User: The target is a DUF3168 domain-containing protein from Microbacteriaceae, possibly a single domain of it: MPGVELASVDELVYGFLSARVPVPVRTVVPASRPASFVRAWRTGGTTLNRVLDEPIVTVQAWASTAAEAEEIARLCHFAFLNEYTAMPLVRGVETVAGPYSDPDPDSQSPRYSLSVRMRVRAG

The starting antibody Fv is: VH: EVQLVESGGGLVQPGGSLRLSCAASGFTFGDYIMHWVRQAPGKGLEWVASIRPEDRYTSYADSVKGRFTISADTSKNTAYLQMNSLRAEDTAVYYCARPGGPRDSDTPLKFVMAYWGQGTLVTVSS VL: DIQMTQSPSSLSASVGDRVTITCRASQSVLFLLAWYQQKPGKAPKLLIYSADKLQSGVPSRFSGSRSGTDFTLTISSLQPEDFATYYCQQAFKPPYTFGQGTKVEIK

In silico complex, binder last:
Amino acid sequence: MPGVELASVDELVYGFLSARVPVPVRTVVPASRPASFVRAWRTGGTTLNRVLDEPIVTVQAWASTAAEAEEIARLCHFAFLNEYTAMPLVRGVETVAGPYSDPDPDSQSPRYSLSVRMRVRAG
Amino acid sequence: EVQLVESGGGLVQPGGSLRLSCAASGFTFGDYIMHWVRQAPGKGLEWVASIRPEDRYTSYADSVKGRFTISADTSKNTAYLQMNSLRAEDTAVYYCARPGGPRDSDTPLKFVMAYWGQGTLVTVSS
Amino acid sequence: DIQMTQSPSSLSASVGDRVTITCRASQSVLFLLAWYQQKPGKAPKLLIYSADKLQSGVPSRFSGSRSGTDFTLTISSLQPEDFATYYCQQAFKPPYTFGQGTKVEIK
Repeated sequence: MPGVELASVDELVYGFLSARVPVPVRTVVPASRPASFVRAWRTGGTTLNRVLDEPIVTVQAWASTAAEAEEIARLCHFAFLNEYTAMPLVRGVETVAGPYSDPDPDSQSPRYSLSVRMRVRAG
Repeated sequence: EVQLVESGGGLVQPGGSLRLSCAASGFTFGDYIMHWVRQAPGKGLEWVASIRPEDRYTSYADSVKGRFTISADTSKNTAYLQMNSLRAEDTAVYYCARPGGPRDSDTPLKFVMAYWGQGTLVTVSS
Repeated sequence: DIQMTQSPSSLSASVGDRVTITCRASQSVLFLLAWYQQKPGKAPKLLIYSADKLQSGVPSRFSGSRSGTDFTLTISSLQPEDFATYYCQQAFKPPYTFGQGTKVEIK
């Protein structure tokens, strides 16, 4: 039998965050924006070989105020650091950038961002 | 129509075990985070546990961690609460609850208990 | 854990009175606050979600408001069926804690 392919990081992170944060989770900014939401997607990292992947995931928390965006971002960060074992085959998580203010350059909408690096093994 | 029916409550001695069931109907079970909430006689409400059936992510109140296990079987549209090492303070009516919206809803309702079962009484006494 | 403190613990009111119940969160819960009504021997019933949104089928005499971490449930004109216990609950992060309850009694 051939080995199991590396999982879609975007789908893995979507499932993980959407179970833990109270606001909608998306991989792209929707045309009709909710008042508050989280965007999370793979923005980089290294696929070291066919059985080991080290993705970098960026999380953006969008909200009506910067204070609310920060609280949502901190909740996502906490979930990654403390609950990552809920993601199949994820063996570790470390912070690349902690939550920081990152207003949307086009709309100036309040937004906080963070990035983590994950260690993911093929199943 | 949304229905939630709890079962499995009863009288049990301290240190004993019970398994509660929550049979669900009227919605796509796997789309919703399911919750257990309890109420001791004459007391307020206490959240106990939550599960997302698809990825089986769980969370628990500190008072039950290590003793209770929430689980779900999407093929039977049923959530379960396995209660071990029961104590007198676990005596309560146990409710299952479904949130106001599915996990991926644009409205943040997944931890708001919109639908409740009738409850099942668990009595822990010698 | 986020503590939810309701005030008052109980109150007595007459039919037609305006009733106000408050709930304070020990830290930010954003707008993610729900209110429930419970009558003896029955399961709780959701009244308000997202601090100020009325659940379907709930009479318009019920309303909710938020100021920072302080939340208010208002019954504009109390009816006989409104004598019950009311709970707030934060829906922001686990544990999804409830307030201790406010009993509304006739008198």

How does it sit?

Expert: All structures and outcomes here are computed predictions, not measurements. Numbering runs sequentially along each chain.

Heavy-chain I33 and R52 meet the target helix around G15 and A19, and Y57 rests on target A86. In CDR-H3, K110 and F111 hold the target stretch from S18 to V23, while D106 forms a salt bridge with target R26. Light-chain L32 touches target P22, and L30, F92 and K93 cover a second target helix, from E68 to L75.

User: The first step is light-chain L32->Y, where the leucine lies against target P22. What happens?

Expert: Predicted affinity is higher, and the edit is kept. Tyrosine retains P22 and hydrogen-bonds to target E68, so a ring with a polar tip seems to suit this spot. Light-chain F92 and K93 also pick up target P22 and F78, respectively, while heavy-chain I33 loses A19 and light-chain L30 loses I72.

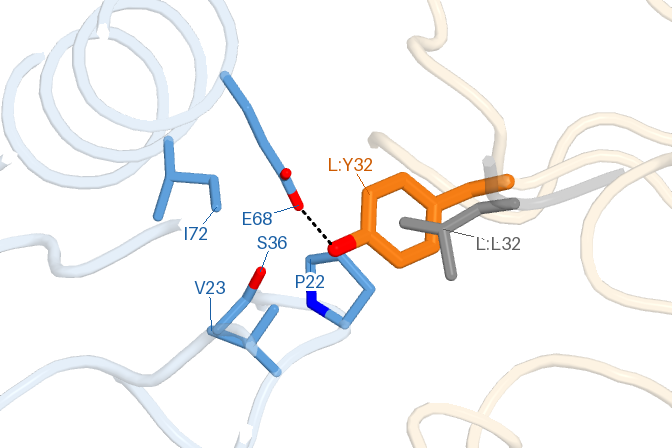
Light-chain L32->Y near target P22 and E68, with the old side chain gray, the new one orange and target residues blue. Only one of the repeated predictions is pictured each time, with dashes for its possible hydrogen bonds; the description keeps to bonds found in a majority of the models.

User: What about heavy-chain I33->T/light-chain K93->L? I33 grazes target S18 and A19, and K93 lies on L75 and F78.

Expert: The pair ranks far lower than the best design so far and is dropped. No reliable pose emerges, so neither edit can be singled out.

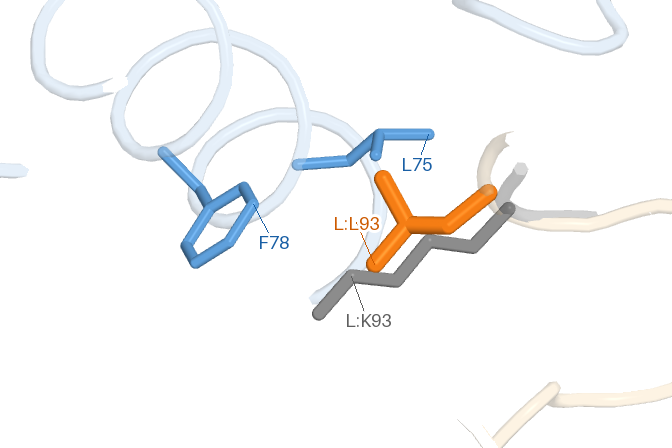
Light-chain K93->L beside target L75 and F78.

User: Heavy-chain D106 pairs with target R26 and touches P34. How does D106->S fare?

Expert: Predicted affinity is about the same, and D106 stays. Serine keeps P34 but loses the salt bridge, which apparently contributes little.

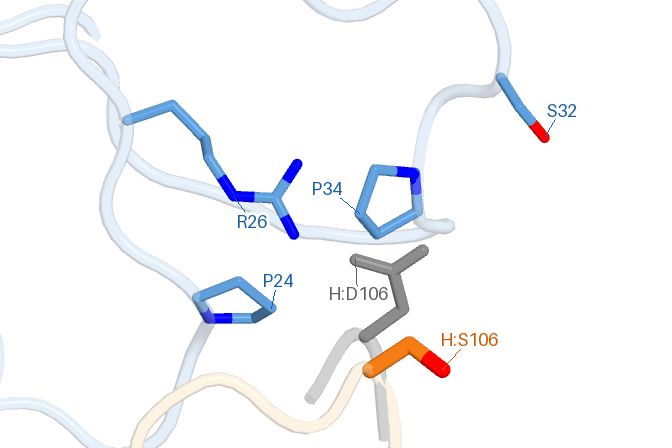
Heavy-chain D106->S near target R26 and P34.

User: And heavy-chain S105->V/light-chain Y96->H? S105 brushes target P24, and Y96 brushes A19 and R20.

Expert: The ranking hardly moves, and neither is adopted. Valine still skims P24, and histidine has no lasting contact. Heavy-chain R52 gains target Y14 and light-chain P94 gains R20, perhaps offsetting the loss of the R26 salt bridge and the F78 contact.

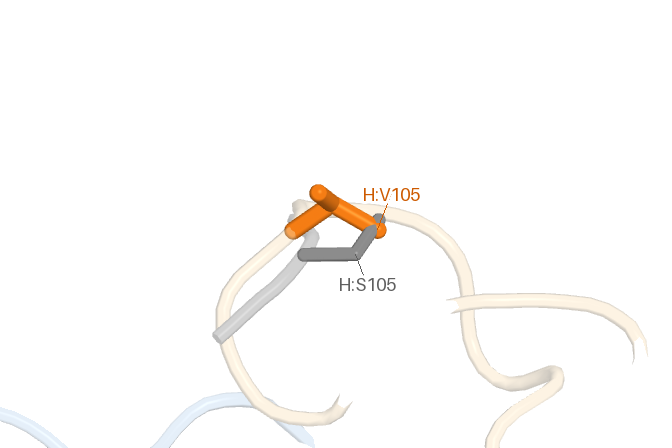
Heavy-chain S105->V, with no target residue close enough to draw.

User: Heavy-chain F111 covers target A19 through P22. What does F111->N do?

Expert: It is predicted to bind worse, so F111 remains. Asparagine only grazes V21 and P22, and light-chain K93 loses target F78. A small polar side chain probably covers this largely nonpolar patch poorly.

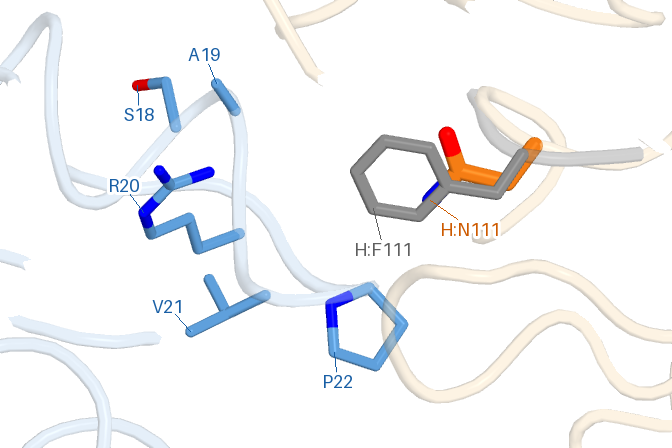
Heavy-chain F111->N beside target S18 through P22.

User: Next is heavy-chain P108->A, where proline lightly touches target P22 and V23.

Expert: Expected binding is essentially unchanged, and proline stays. Alanine just reaches P22, suggesting a peripheral position.

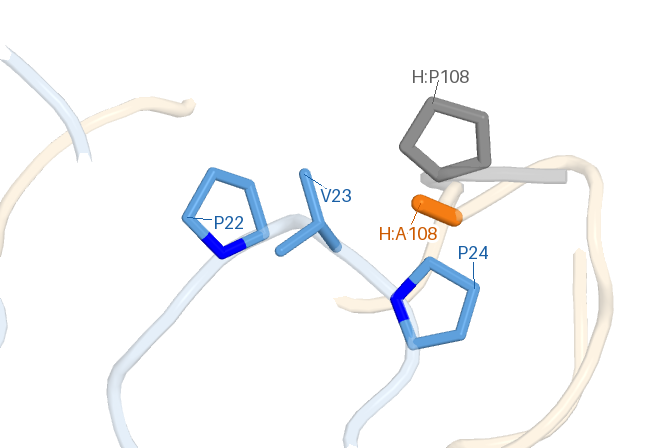
Heavy-chain P108->A near target P22, V23 and P24.

User: Consider heavy-chain R52->G/light-chain Y32->V. R52 hydrogen-bonds to target S18 and the G15 backbone and touches A19, while Y32 engages P22 and E68.

Expert: This is expected to be a much weaker binder and is discarded. Glycine has no steady contact, and valine keeps only P22. Heavy-chain D104 loses its hydrogen bonds to target Y14 and R26, and D106 leaves P34, although light-chain R66 gains a salt bridge to E68. The lost hydrogen bonds may explain the drop, but the edits' shares are unknown.

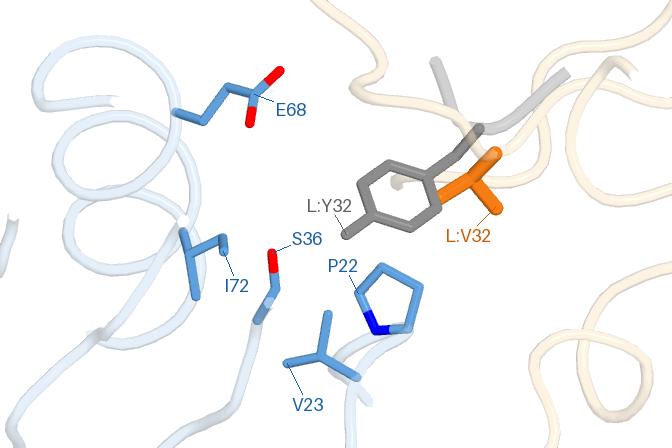
Light-chain Y32->V near target P22 and E68.

User: How about light-chain F31->M/Y32->R? F31 skims target E68, and Y32 still holds P22 and E68.

Expert: By the model, it is far less likely to bind, and both edits are dropped. There is no dependable pose to interpret. Losing the tyrosine ring may matter, but that edit is not isolated.

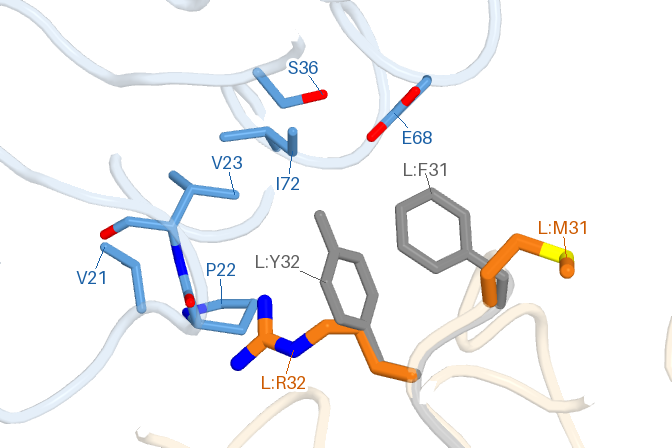
Light-chain F31->M/Y32->R, laid onto the earlier design's pose, near target P22 and E68.

User: Now heavy-chain Y57->F/light-chain P94->I. Y57 hydrogen-bonds to the target L12 backbone and contacts G15, F16, M87 and P88, while P94 grazes R20.

Expert: The pair is predicted to bind better and becomes the best design so far. Phenylalanine trades the hydrogen bond for packing against L12 and keeps the other contacts, plausibly suiting this hydrophobic site. Isoleucine settles against R20, and heavy-chain R52 now packs against target S18. Either edit, or both, could supply the gain.

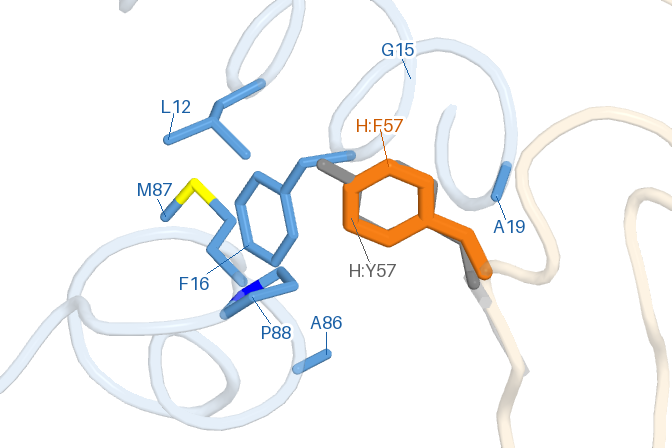
Heavy-chain Y57->F among target L12, G15, F16, M87 and P88.

User: What of light-chain F31->K/K93->R? F31 barely reaches target E68, and K93 rests on L75 and F78.

Expert: It ranks higher, and both edits carry forward. Arginine keeps the same partners, and K31 makes no stable contact, so the contacts don't explain the gain. Positive charge near the acidic target E68 and E71 might help.

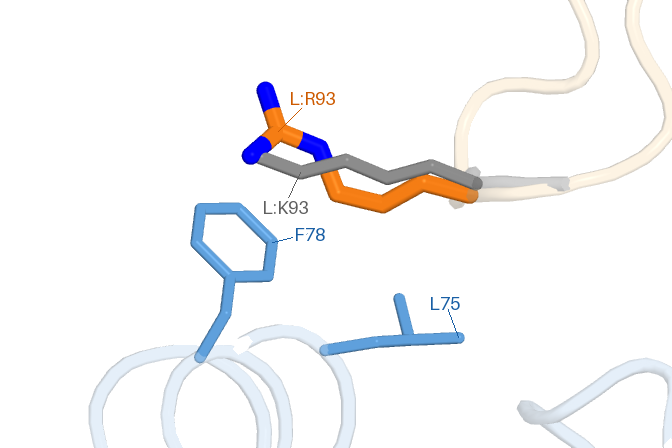
Light-chain K93->R beside target L75 and F78.

User: And heavy-chain F111->H/light-chain R93->M? F111 spans target A19 through P22, and R93 lies on L75 and F78.

Expert: Predicted affinity is lower, so neither is kept. Methionine retains both partners. Histidine hydrogen-bonds to the A19 backbone and touches R20 and V21 but loses P22, which light-chain F92 picks up. Polarity at heavy-chain 111 may again be the cost, though the methionine could contribute.

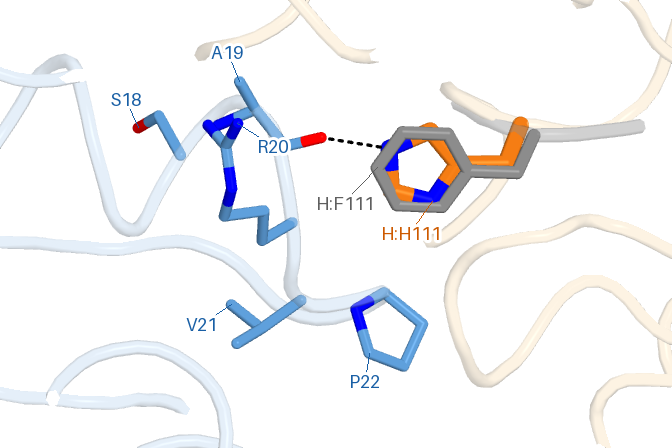
Heavy-chain F111->H beside target S18 through P22.

User: What about heavy-chain R52->N/F111->L? R52 contacts target S18 and A19, and F111 covers A19 through P22.

Expert: It ranks about level with the best design so far, which stands. Asparagine has no steady contact, while leucine holds V21 and P22. Heavy-chain R103 takes over target S18, and light-chain F92 gains P22. This suggests that a nonpolar side chain can suffice at 111 and that neighbours can cover for R52.

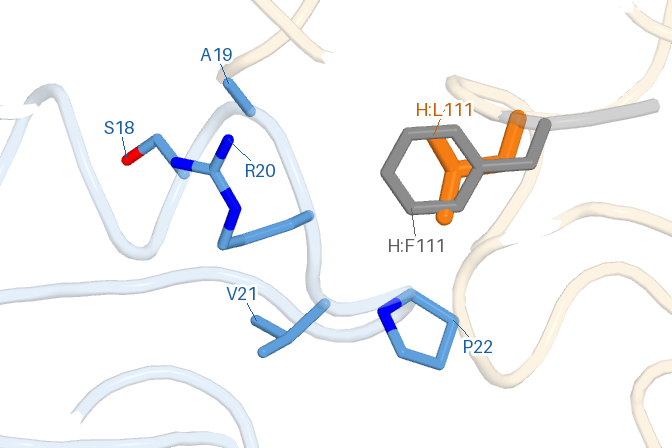
Heavy-chain F111->L beside target S18 through P22.

User: Light-chain Y96 only brushes target A19 and R20. Does Y96->F matter?

Expert: Predicted binding barely changes, and Y96 stays. Phenylalanine makes no consistent contact, so the hydroxyl seems to add little.

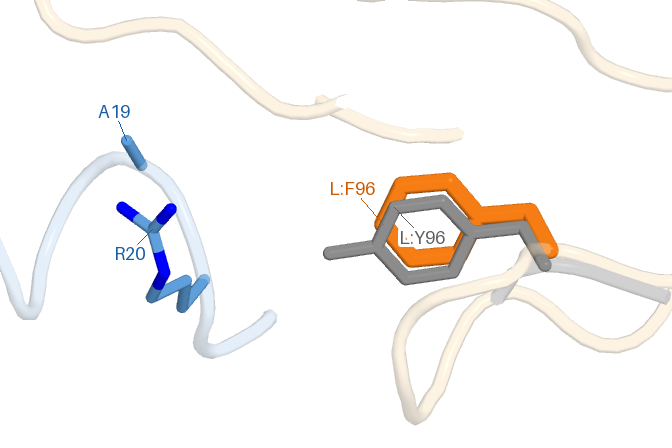
Light-chain Y96->F near target A19 and R20.

User: And heavy-chain P108->D, where proline now just grazes target P22?

Expert: The ranking is much the same, and the edit is not taken. Aspartate has no steady contact, again suggesting a tolerant edge position.

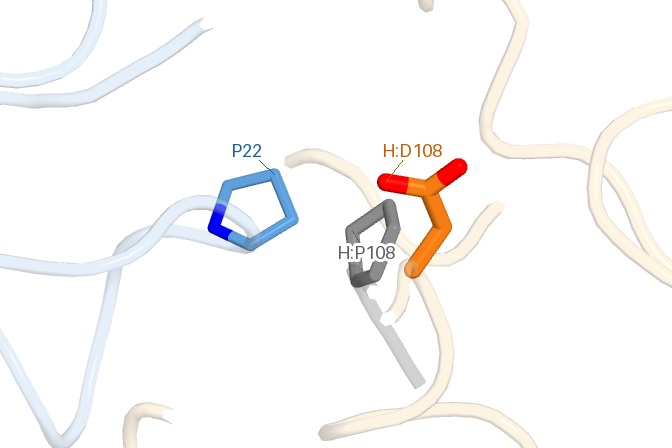
Heavy-chain P108->D near target P22.

User: Light-chain F92 sits against target E71 and L75. What does F92->M do?

Expert: It is predicted to bind far worse and is dropped. Methionine touches the same residues, though light-chain R93 loses target F78. That hardly explains so large a fall; perhaps the rigid ring fits the helix better and steadies its neighbour.

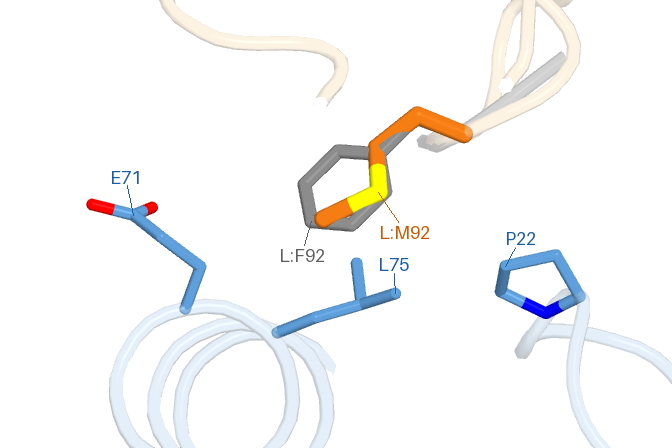
Light-chain F92->M near target P22, E71 and L75.

User: Which design is best overall?

Expert: The one with heavy-chain Y57->F and light-chain F31->K/L32->Y/K93->R/P94->I. It ranks far higher than the start, with a confidently predicted interface: VH: EVQLVESGGGLVQPGGSLRLSCAASGFTFGDYIMHWVRQAPGKGLEWVASIRPEDRFTSYADSVKGRFTISADTSKNTAYLQMNSLRAEDTAVYYCARPGGPRDSDTPLKFVMAYWGQGTLVTVSS VL: DIQMTQSPSSLSASVGDRVTITCRASQSVLKYLAWYQQKPGKAPKLLIYSADKLQSGVPSRFSGSRSGTDFTLTISSLQPEDFATYYCQQAFRIPYTFGQGTKVEIK

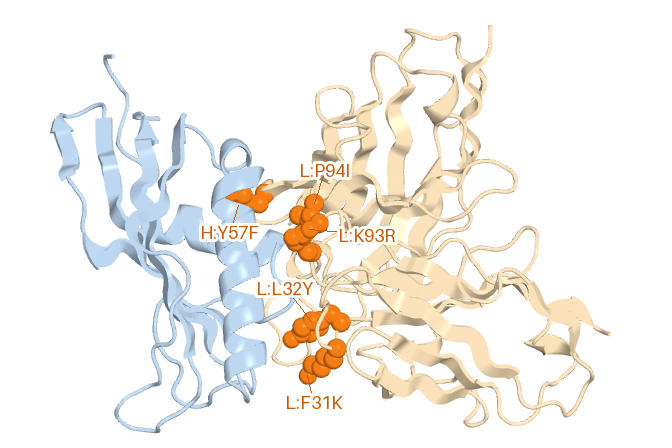
The whole final complex, with the target pale blue, the binder pale orange and side chains that differ from the start as orange spheres.

User: So what does this target want from a binder?

Expert: The predictions favor large side chains on its nonpolar patches: light-chain F92 on target E71 and L75, light-chain Y32 on P22, and a hydrophobic residue at heavy-chain 111 over V21 and P22. Y32 does not keep its E68 hydrogen bond in the final model.

Favored only as pairs are heavy-chain F57, around target F16 and M87, with light-chain I94 on R20, and light-chain K31 with R93, the latter on L75 and F78. Heavy-chain K110 hydrogen-bonds to the backbone of target S18, V21 and V23, and D104 to Y14 and R26, though neither is varied.

Heavy-chain 105, 106 and 108 and light-chain 96 appear tolerant. The predictions argue against methionine at light-chain 92, polar residues at heavy-chain 111 and, on evidence from paired edits only, giving up the tyrosine at light-chain 32.